# Designing a minibinder for a Spirochaetota N-acetyltransferase

The target is an N-acetyltransferase from Spirochaetota.

Target sequence: MLTNICLTDLPEVRNLFLQVFTHEPWNDRWESEAYVDLYLQDLMGNPNSLCFGFYHDSQLIGLSLGSIYHWWQGNEYFIKEFCIARNFQGQGMGRRFFTMIEQSLLTQKIHAIWLSTERDVPAFGFYHALGFKEQANSVLLVKSVKKEINEEQRP

Starting minibinder: SREAAAELEAALLDLFERGDWTEDEIQDILARFRREHGGAPLQEFFDDEEFLQRVYDAFKESVRENGDDDEGWENMSPREFRNFLIWLVYF

Structure prediction before any mutation:
């Protein structure tokens, strides 16, 4: 069952998120529950947040944490986090959940789904198999934010 | 173990040589292997280029022999194939 989720669902969302991502293949090492809550609040607590839960027998077993963008070429959904509970993995639940999300987005006139992922992570294959296309002209750039270094040895 | 990873390879090769496989059958093989052997032997399989190359070659040959590729399986690279298998077991 597909359900919209919001900040009042945070404890249940946190528990599922940690259950999945602190184990293989991800093995995330979060310092505290409070720090994870800050991250999840960043995703779920915005006016344009659109987050879905996948429920099975009243248990939350899947998450799609994302945002809507009202772009001039059409409305878009940007997925930041996507997962399935460990004991439901490998049973087709991820594809089933994604299909339900697509149908919900269509009724909301959201015509495209975007995400950013690393090519080496397991989730890349999932999104590719679902029909996502690589956008060769788009890149992710990063610059460190730090004070100027007095040393001459700079790259 | 490497012996366990070889068993996974053999199961996938048998499936692809059969030629009438489904995505659900690939997923069932991977899920059963993970349940029986755990994550470490599965990771060993995914990290071994020789296991993956042999399985990928069989996959590609099976797709080519079917003659109808509405889903675009033939265009999948070895890396995309690896990530597709990982997707099936973890999602």
């Amino acid at each position: 069952m597909l359900t919209n989720i919001c900040l009042t669902d945070l404890p249940e969302v946190r528990n599922l998120f940690l259950q999945v991502f602190t184990h293989e293949p991800w093995n995330d090492r979060w310092e505290s529950e409070a720090y994870v809550d800050l991250y999840l609040q960043d995703l779920m607590g915005n006016p344009n947040s659109l987050c879905f839960g996948f429920y099975h027998d009243s248990q939350l077993i899947g998450l799609s944490l994302g945002s809507i963008y009202h772009w001039w070429q059409g409305n878009e959904y940007f997925i930041k986090e996507f997962c399935i509970a460990r004991n439901f993995q490998g049973q087709g639940m991820g594809r089933r959940f994604f299909t339900m999300i697509e149908q919900s987005l269509l009724t909301q006139k959201i015509h495209a789904i975007w995400l950013s992922t690393e090519r080496d992570v397991p989730a890349f294959g999932f999104y590719h198999a679902l029909g996502f296309k690589e956008q060769a002209n788009s890149v992710l750039l990063v610059k460190s934010v730090k004070k100027e270094i007095n040393e001459e040895q700079r790259p | 173990s490497r012996e366990a990873a070889a068993e996974l390879e053999a199961a996938l090769l048998d499936l692809f040589e059969r030629g009438d496989w489904t995505e659900d059958e690939i997923q069932d093989i991977l899920a059963r292997f993970r349940r029986e052997h755990g994550g470490a032997p599965l990771q060993e399989f995914f990290d071994d280029e020789e296991f993956l190359q042999r399985v990928y070659d069989a996959f590609k040959e099976s797709v080519r022999e079917n003659g109808d590729d509405d889903e675009g399986w033939e265009n999948m690279s070895p890396r995309e194939f690896r990530n597709f298998l990982i997707w099936l077991v973890y999602f």

Every structure and outcome here is a computed prediction, and none has been checked at the bench.

## The binder's C-terminal helix

Problem: In the first trial, what does methionine in place of the binder's Ile86 do?

Solution: The design ranks higher and becomes the running best. Ile86 rests against the target's Pro122, while methionine reaches both Pro122 and Pro25. Its longer, flexible side chain probably bridges the two nonpolar rings more easily. Elsewhere, binder Met76 and Trp87 gain contacts with target His128 and Gly94, respectively, and binder Tyr90 stops packing against target Gln89.

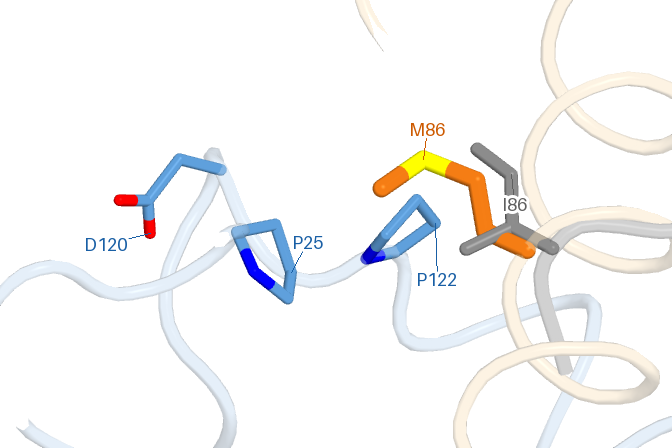
Methionine in place of Ile86 near target Pro25, Asp120 and Pro122, with the old side chain gray, the new one orange and target residues blue. Here and below, any dashes link polar atoms that lie close in one sampled model; the description keeps to bonds found in a majority of the models.

Problem: How does the binder fare with methionine in place of Leu88 and tryptophan in place of Tyr90?

Solution: It ranks lower, and both substitutions are dropped. Either residue at 88 only grazes the target's Gly90. Tryptophan keeps the tyrosine's contacts with target Glu24, Pro25 and Trp26 and its backbone hydrogen bond to Gln89, and adds Pro122. Binder Trp73 loses target His128, but other contacts form, so neither the cause nor the responsible substitution is clear.

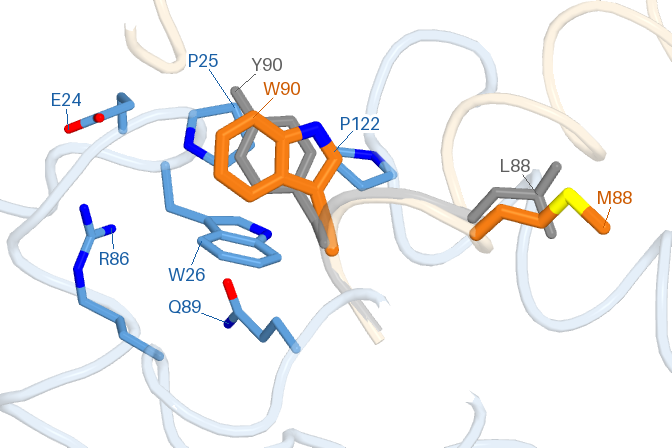
Tryptophan in place of Tyr90 and methionine in place of Leu88, with target Glu24, Pro25, Trp26, Gln89 and Pro122.

Problem: What about phenylalanine in place of Asn83, together with valine in place of Trp87?

Solution: The pair ranks far lower and is discarded, as the binder can no longer be placed reliably. In the running best, Asn83 touches the target's Pro122, and Trp87 covers a largely nonpolar patch of target Phe82, Gly94, Gly125, Phe126, Ala129 and Leu130. Valine may be too small for that surface, though this trial cannot separate the substitutions.

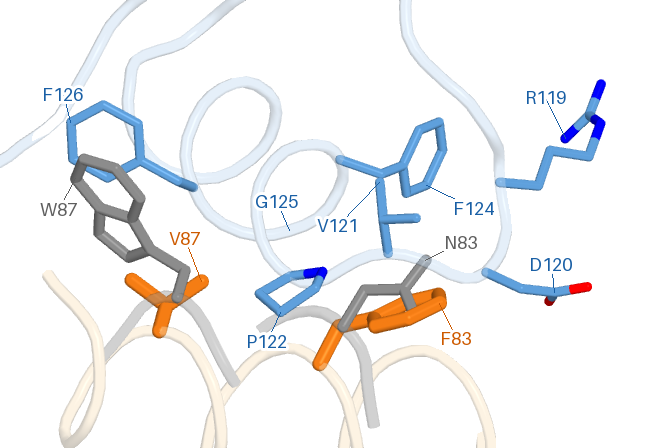
Phenylalanine in place of Asn83 and valine in place of Trp87, with target Pro122, Phe124, Gly125 and Phe126.

## Charged side chains at the interface

Problem: What happens with glutamine in place of Glu23, in the binder's second helix?

Solution: This design ranks far lower, with no dependable binding geometry, so Glu23 stays. The glutamate forms a salt bridge with the target's Arg95. Glutamine has nearly the same shape but no charge, which suggests that the charge pairing helps anchor this helix.

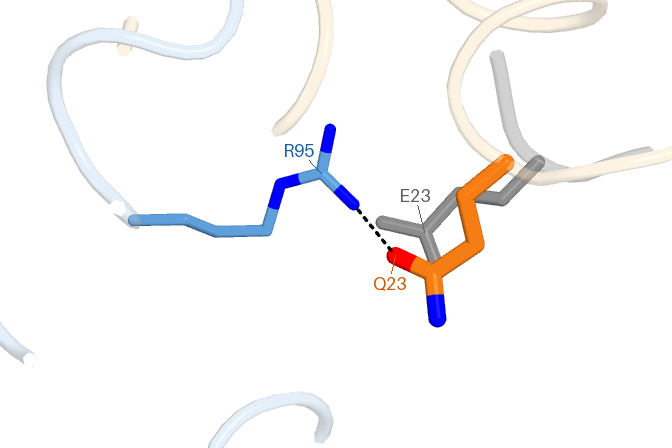
Glutamine in place of Glu23, with target Arg95.

Problem: How does lysine in place of Glu80, a charge reversal on the C-terminal helix, compare?

Solution: The ranking is about level, and the running best stands. Both side chains lie against the target's Phe124, and lysine adds a salt bridge to target Glu134. That pair may gain little over staying solvated, as is common on protein surfaces.

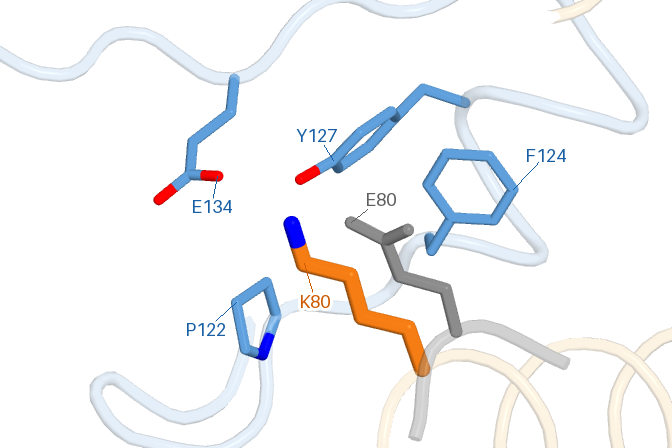
Lysine in place of Glu80, with target Phe124, Tyr127 and Glu134.

## Facing the target's Pro122 and Gln89

Problem: What is the effect of aspartate in place of the binder's Asn83?

Solution: The design ranks much the same, so the substitution is left behind. Asparagine sits against the target's Pro122, whereas aspartate only skims Arg119, Val121, Pro122, Phe124 and Gly125. The added charge finds no steady partner, but appears to be tolerated.

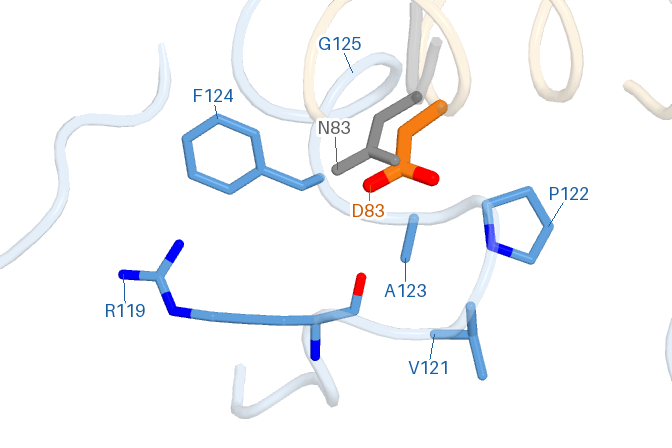
Aspartate in place of Asn83, with target Arg119, Val121, Pro122, Phe124 and Gly125.

Problem: Where do tyrosine in place of Val89 and leucine in place of Tyr90 leave the binder?

Solution: It ranks far lower and has no convincing modelled position, so neither is kept. Val89 makes only light contact with the target's Gln89 and Gly90, while Tyr90 lies across target Glu24, Pro25 and Trp26. Losing the ring at 90 could weaken that packing, or a new ring at 89 could crowd the target's loop.

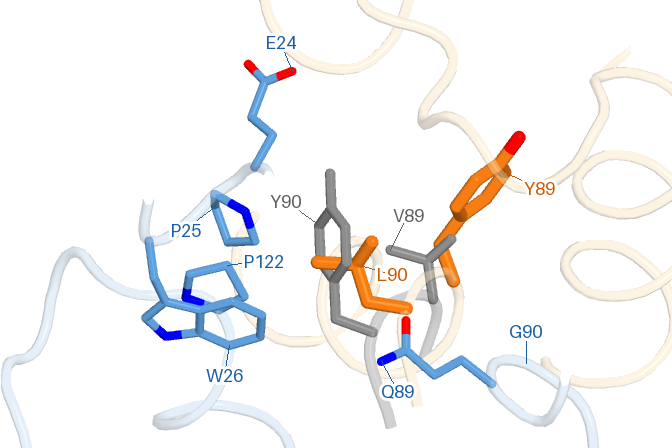
Tyrosine in place of Val89 and leucine in place of Tyr90, with target Glu24, Pro25, Trp26, Gln89 and Gly90.

Problem: How does the binder respond to tryptophan in place of Asn83?

Solution: Its rank hardly moves, and the running best is unchanged. Tryptophan packs against the target's Val121 instead of Pro122, while binder Met86 loses Pro122 and binder Met76 loses target His128. Gains and losses may cancel. Since a large ring is tolerated here, valine at 87 becomes the likelier cause of the earlier drop with Phe83.

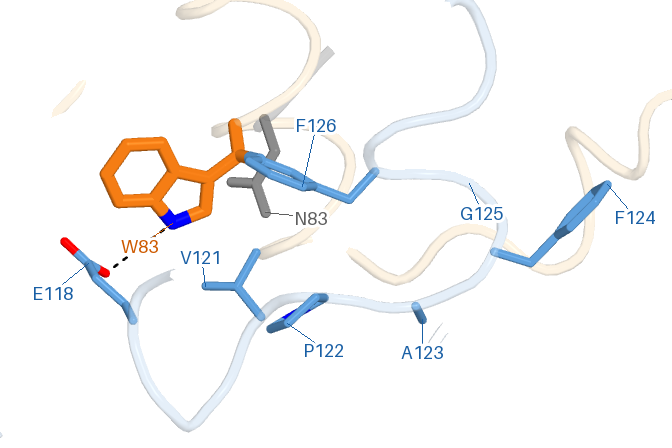
Tryptophan in place of Asn83, with target Val121, Pro122 and Phe124.

Problem: What follows from leucine in place of Arg34, in the binder's second helix?

Solution: The design ranks far lower, its placement becomes uncertain, and Arg34 is retained. The arginine sits near the target's Arg86, a potentially repulsive pairing, but also hydrogen bonds to target Gln89. Leucine removes the like charge and cannot make that bond. The polar interaction plausibly matters more than the repulsion.

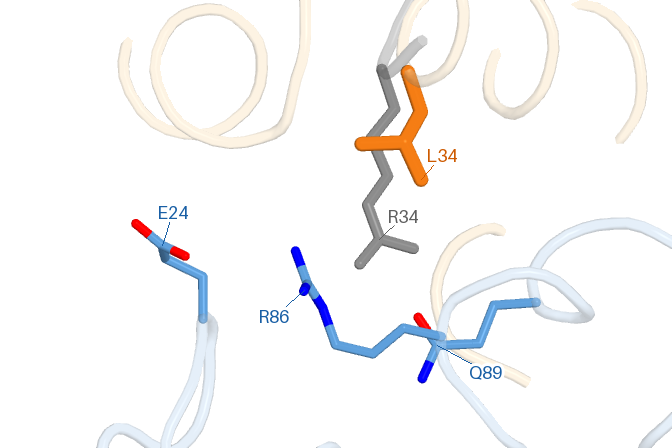
Leucine in place of Arg34, with target Glu24, Arg86 and Gln89.

Problem: And serine in place of the binder's Asn83?

Solution: Serine ranks higher, joining Met86 in a new running best. It trades asparagine's contact with the target's Pro122 for a hydrogen bond to the Val121 backbone and packing against Phe124. A short hydroxyl side chain may fit closely against this backbone in a way that asparagine, aspartate and tryptophan do not.

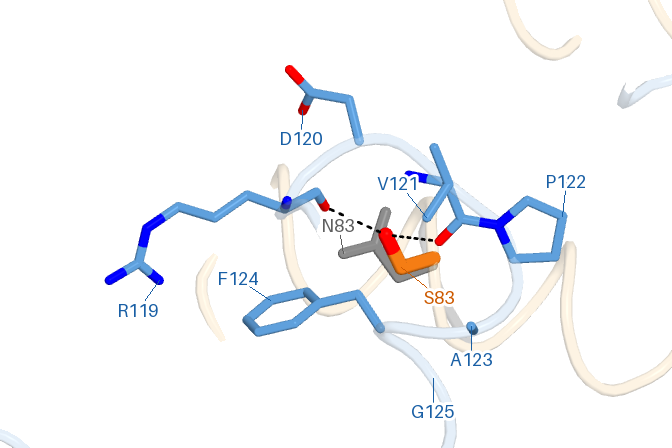
Serine in place of Asn83, with target Arg119, Val121, Pro122 and Phe124.

## The target helix around His128

Problem: What comes of tyrosine in place of Gly72 along with tyrosine in place of Trp87?

Solution: Together they rank higher, and both enter the running best. Gly72, in the binder's fifth helix, scarcely reaches the target's His128, whereas tyrosine packs against His128 and Ala129. Tyr87 retains target Gly125, Phe126 and Ala129, gives up Gly94 and Leu130, and hydrogen bonds to Arg95, which tryptophan only leaned on.

Elsewhere, binder Phe91 gains target Ala123, while binder Ala31, Met76 and Glu80 lose some packing. The new ring at 72 or the hydroxyl at 87 could explain the gain, and neither can be credited alone.

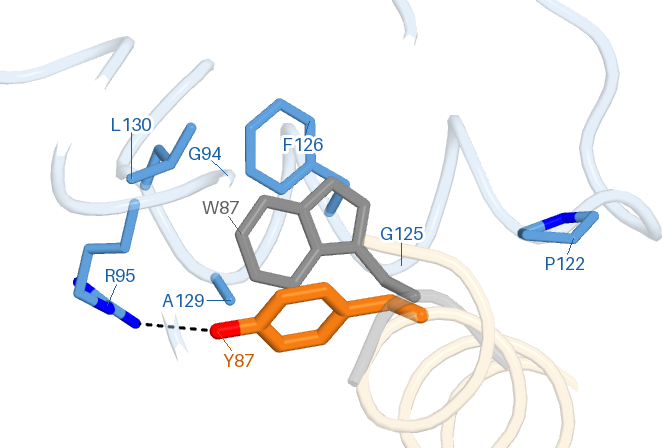
Tyrosine in place of Trp87, with target Arg95, Gly125, Phe126 and Ala129.

## Along the target's loops

Problem: What does serine in place of the binder's Ala31 change?

Solution: The design ranks about equal, so alanine stays. Ala31 only brushes the target's Gly90, while serine hydrogen bonds to that residue's backbone. The bond may simply replace one with water.

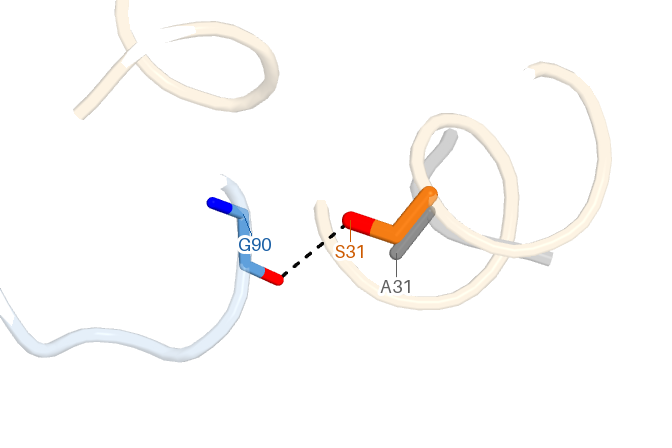
Serine in place of Ala31, with target Gly90.

Problem: How does leucine in place of Gly39, in the binder's third helix, perform?

Solution: There is no real shift in rank, and it is not adopted. Glycine makes glancing contact with the target's Glu24, and leucine with Arg86. Binder Arg34 gains a hydrogen bond to the target's Arg86 backbone and binder Ser83 packs against target Phe124, but leucine itself seems too peripheral to help.

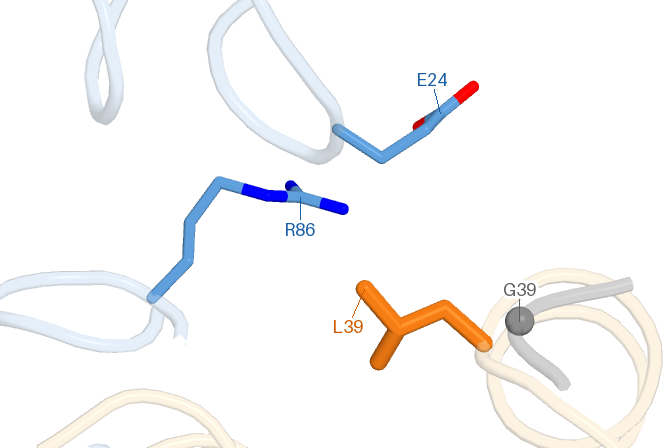
Leucine in place of Gly39, with target Glu24 and Arg86.

Problem: What happens with glycine in place of the binder's Arg79?

Solution: It ranks roughly level with the running best, which keeps its arginine. Arg79 forms a salt bridge with the target's Asp120 and lies against the like-charged Arg119, while glycine makes no lasting contact. Attraction and repulsion may have been offsetting each other.

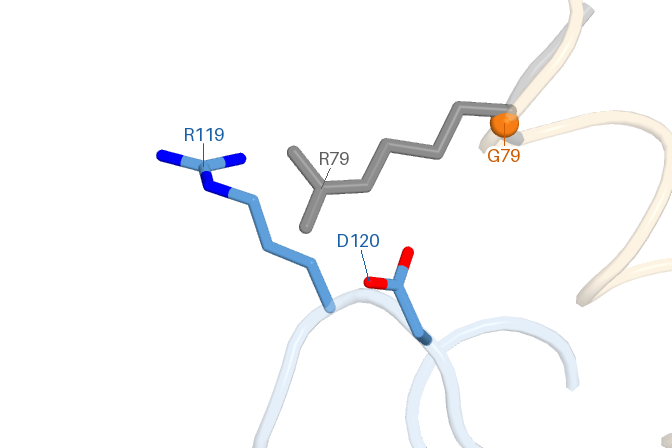
Glycine in place of Arg79, with target Arg119 and Asp120.

## Between the target's Arg95 and Phe126

Problem: How does methionine in place of the binder's Tyr87 fare?

Solution: Methionine ranks lower, and tyrosine remains. The new side chain still meets the target's Gly125 and Phe126 but loses Ala129 and the hydrogen bond to Arg95. Binder Gln27 and Tyr90 also lose hydrogen bonds to target Gly92 and Gln89, respectively, though binder Met86 regains target Pro25. A broad, rigid ring probably suits this patch better than a flexible chain.

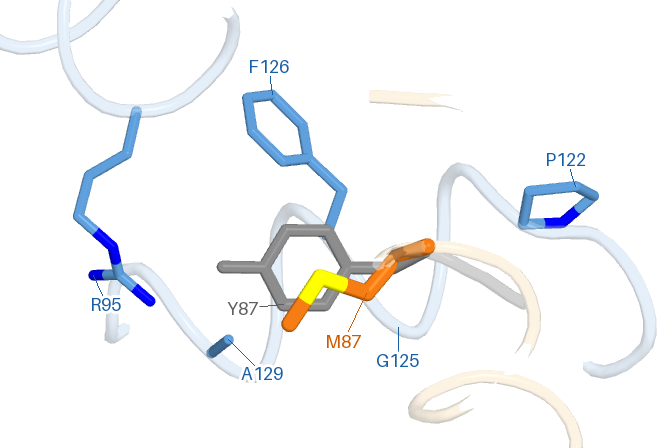
Methionine in place of Tyr87, with target Arg95, Gly125, Phe126 and Ala129.

## The whole interface

The best design overall carries Tyr72, Ser83, Met86 and Tyr87. It ranks far higher than the start, and its interface is predicted with confidence.

Final sequence: SREAAAELEAALLDLFERGDWTEDEIQDILARFRREHGGAPLQEFFDDEEFLQRVYDAFKESVRENGDDDEYWENMSPREFRSFLMYLVYF

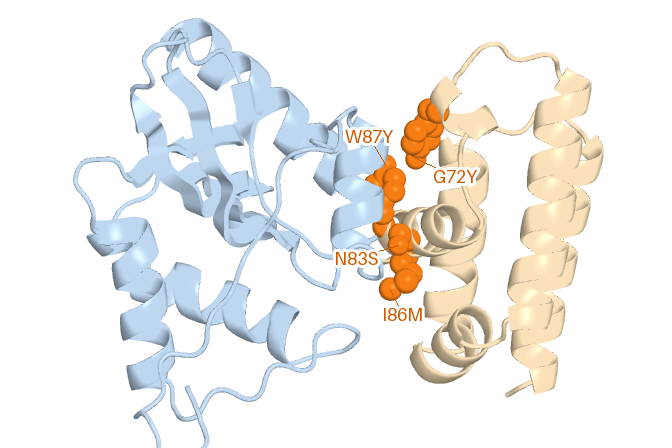
The final complex, with the target pale blue, the binder pale orange and side chains that differ from the start as orange spheres.

The predictions favor a binder that covers the target's surface from Pro122 to Ala129 with nonpolar and aromatic side chains. That means methionine at 86 against Pro122, and a ring at 87 over Gly125, Phe126 and Ala129, where tyrosine also bonds to Arg95. Tyr72 extends the coverage to His128, though it is only tried alongside Tyr87. Binder position 83 tolerates varied side chains but does best with serine, whose backbone partner in the final model is target Arg119 instead of Val121.

At the binder's tail, the models support keeping Tyr90 against target Glu24, Pro25 and Trp26. Phe91, never varied, nestles by target Phe82 and Phe126, and the backbones of binder Val89 and Phe91 bond to target Gly90 and Gly94. The second helix appears to need a negative charge at 23 for target Arg95, and a long polar side chain at 34 for target Gln89.

The predictions argue against neutralizing Glu23, making Arg34 nonpolar, removing the ring at 87, or making either paired substitution tried at 88 to 90. The substitutions tried at binder positions 31, 39, 79 and 80 make little difference, even when they add a hydrogen bond or salt bridge.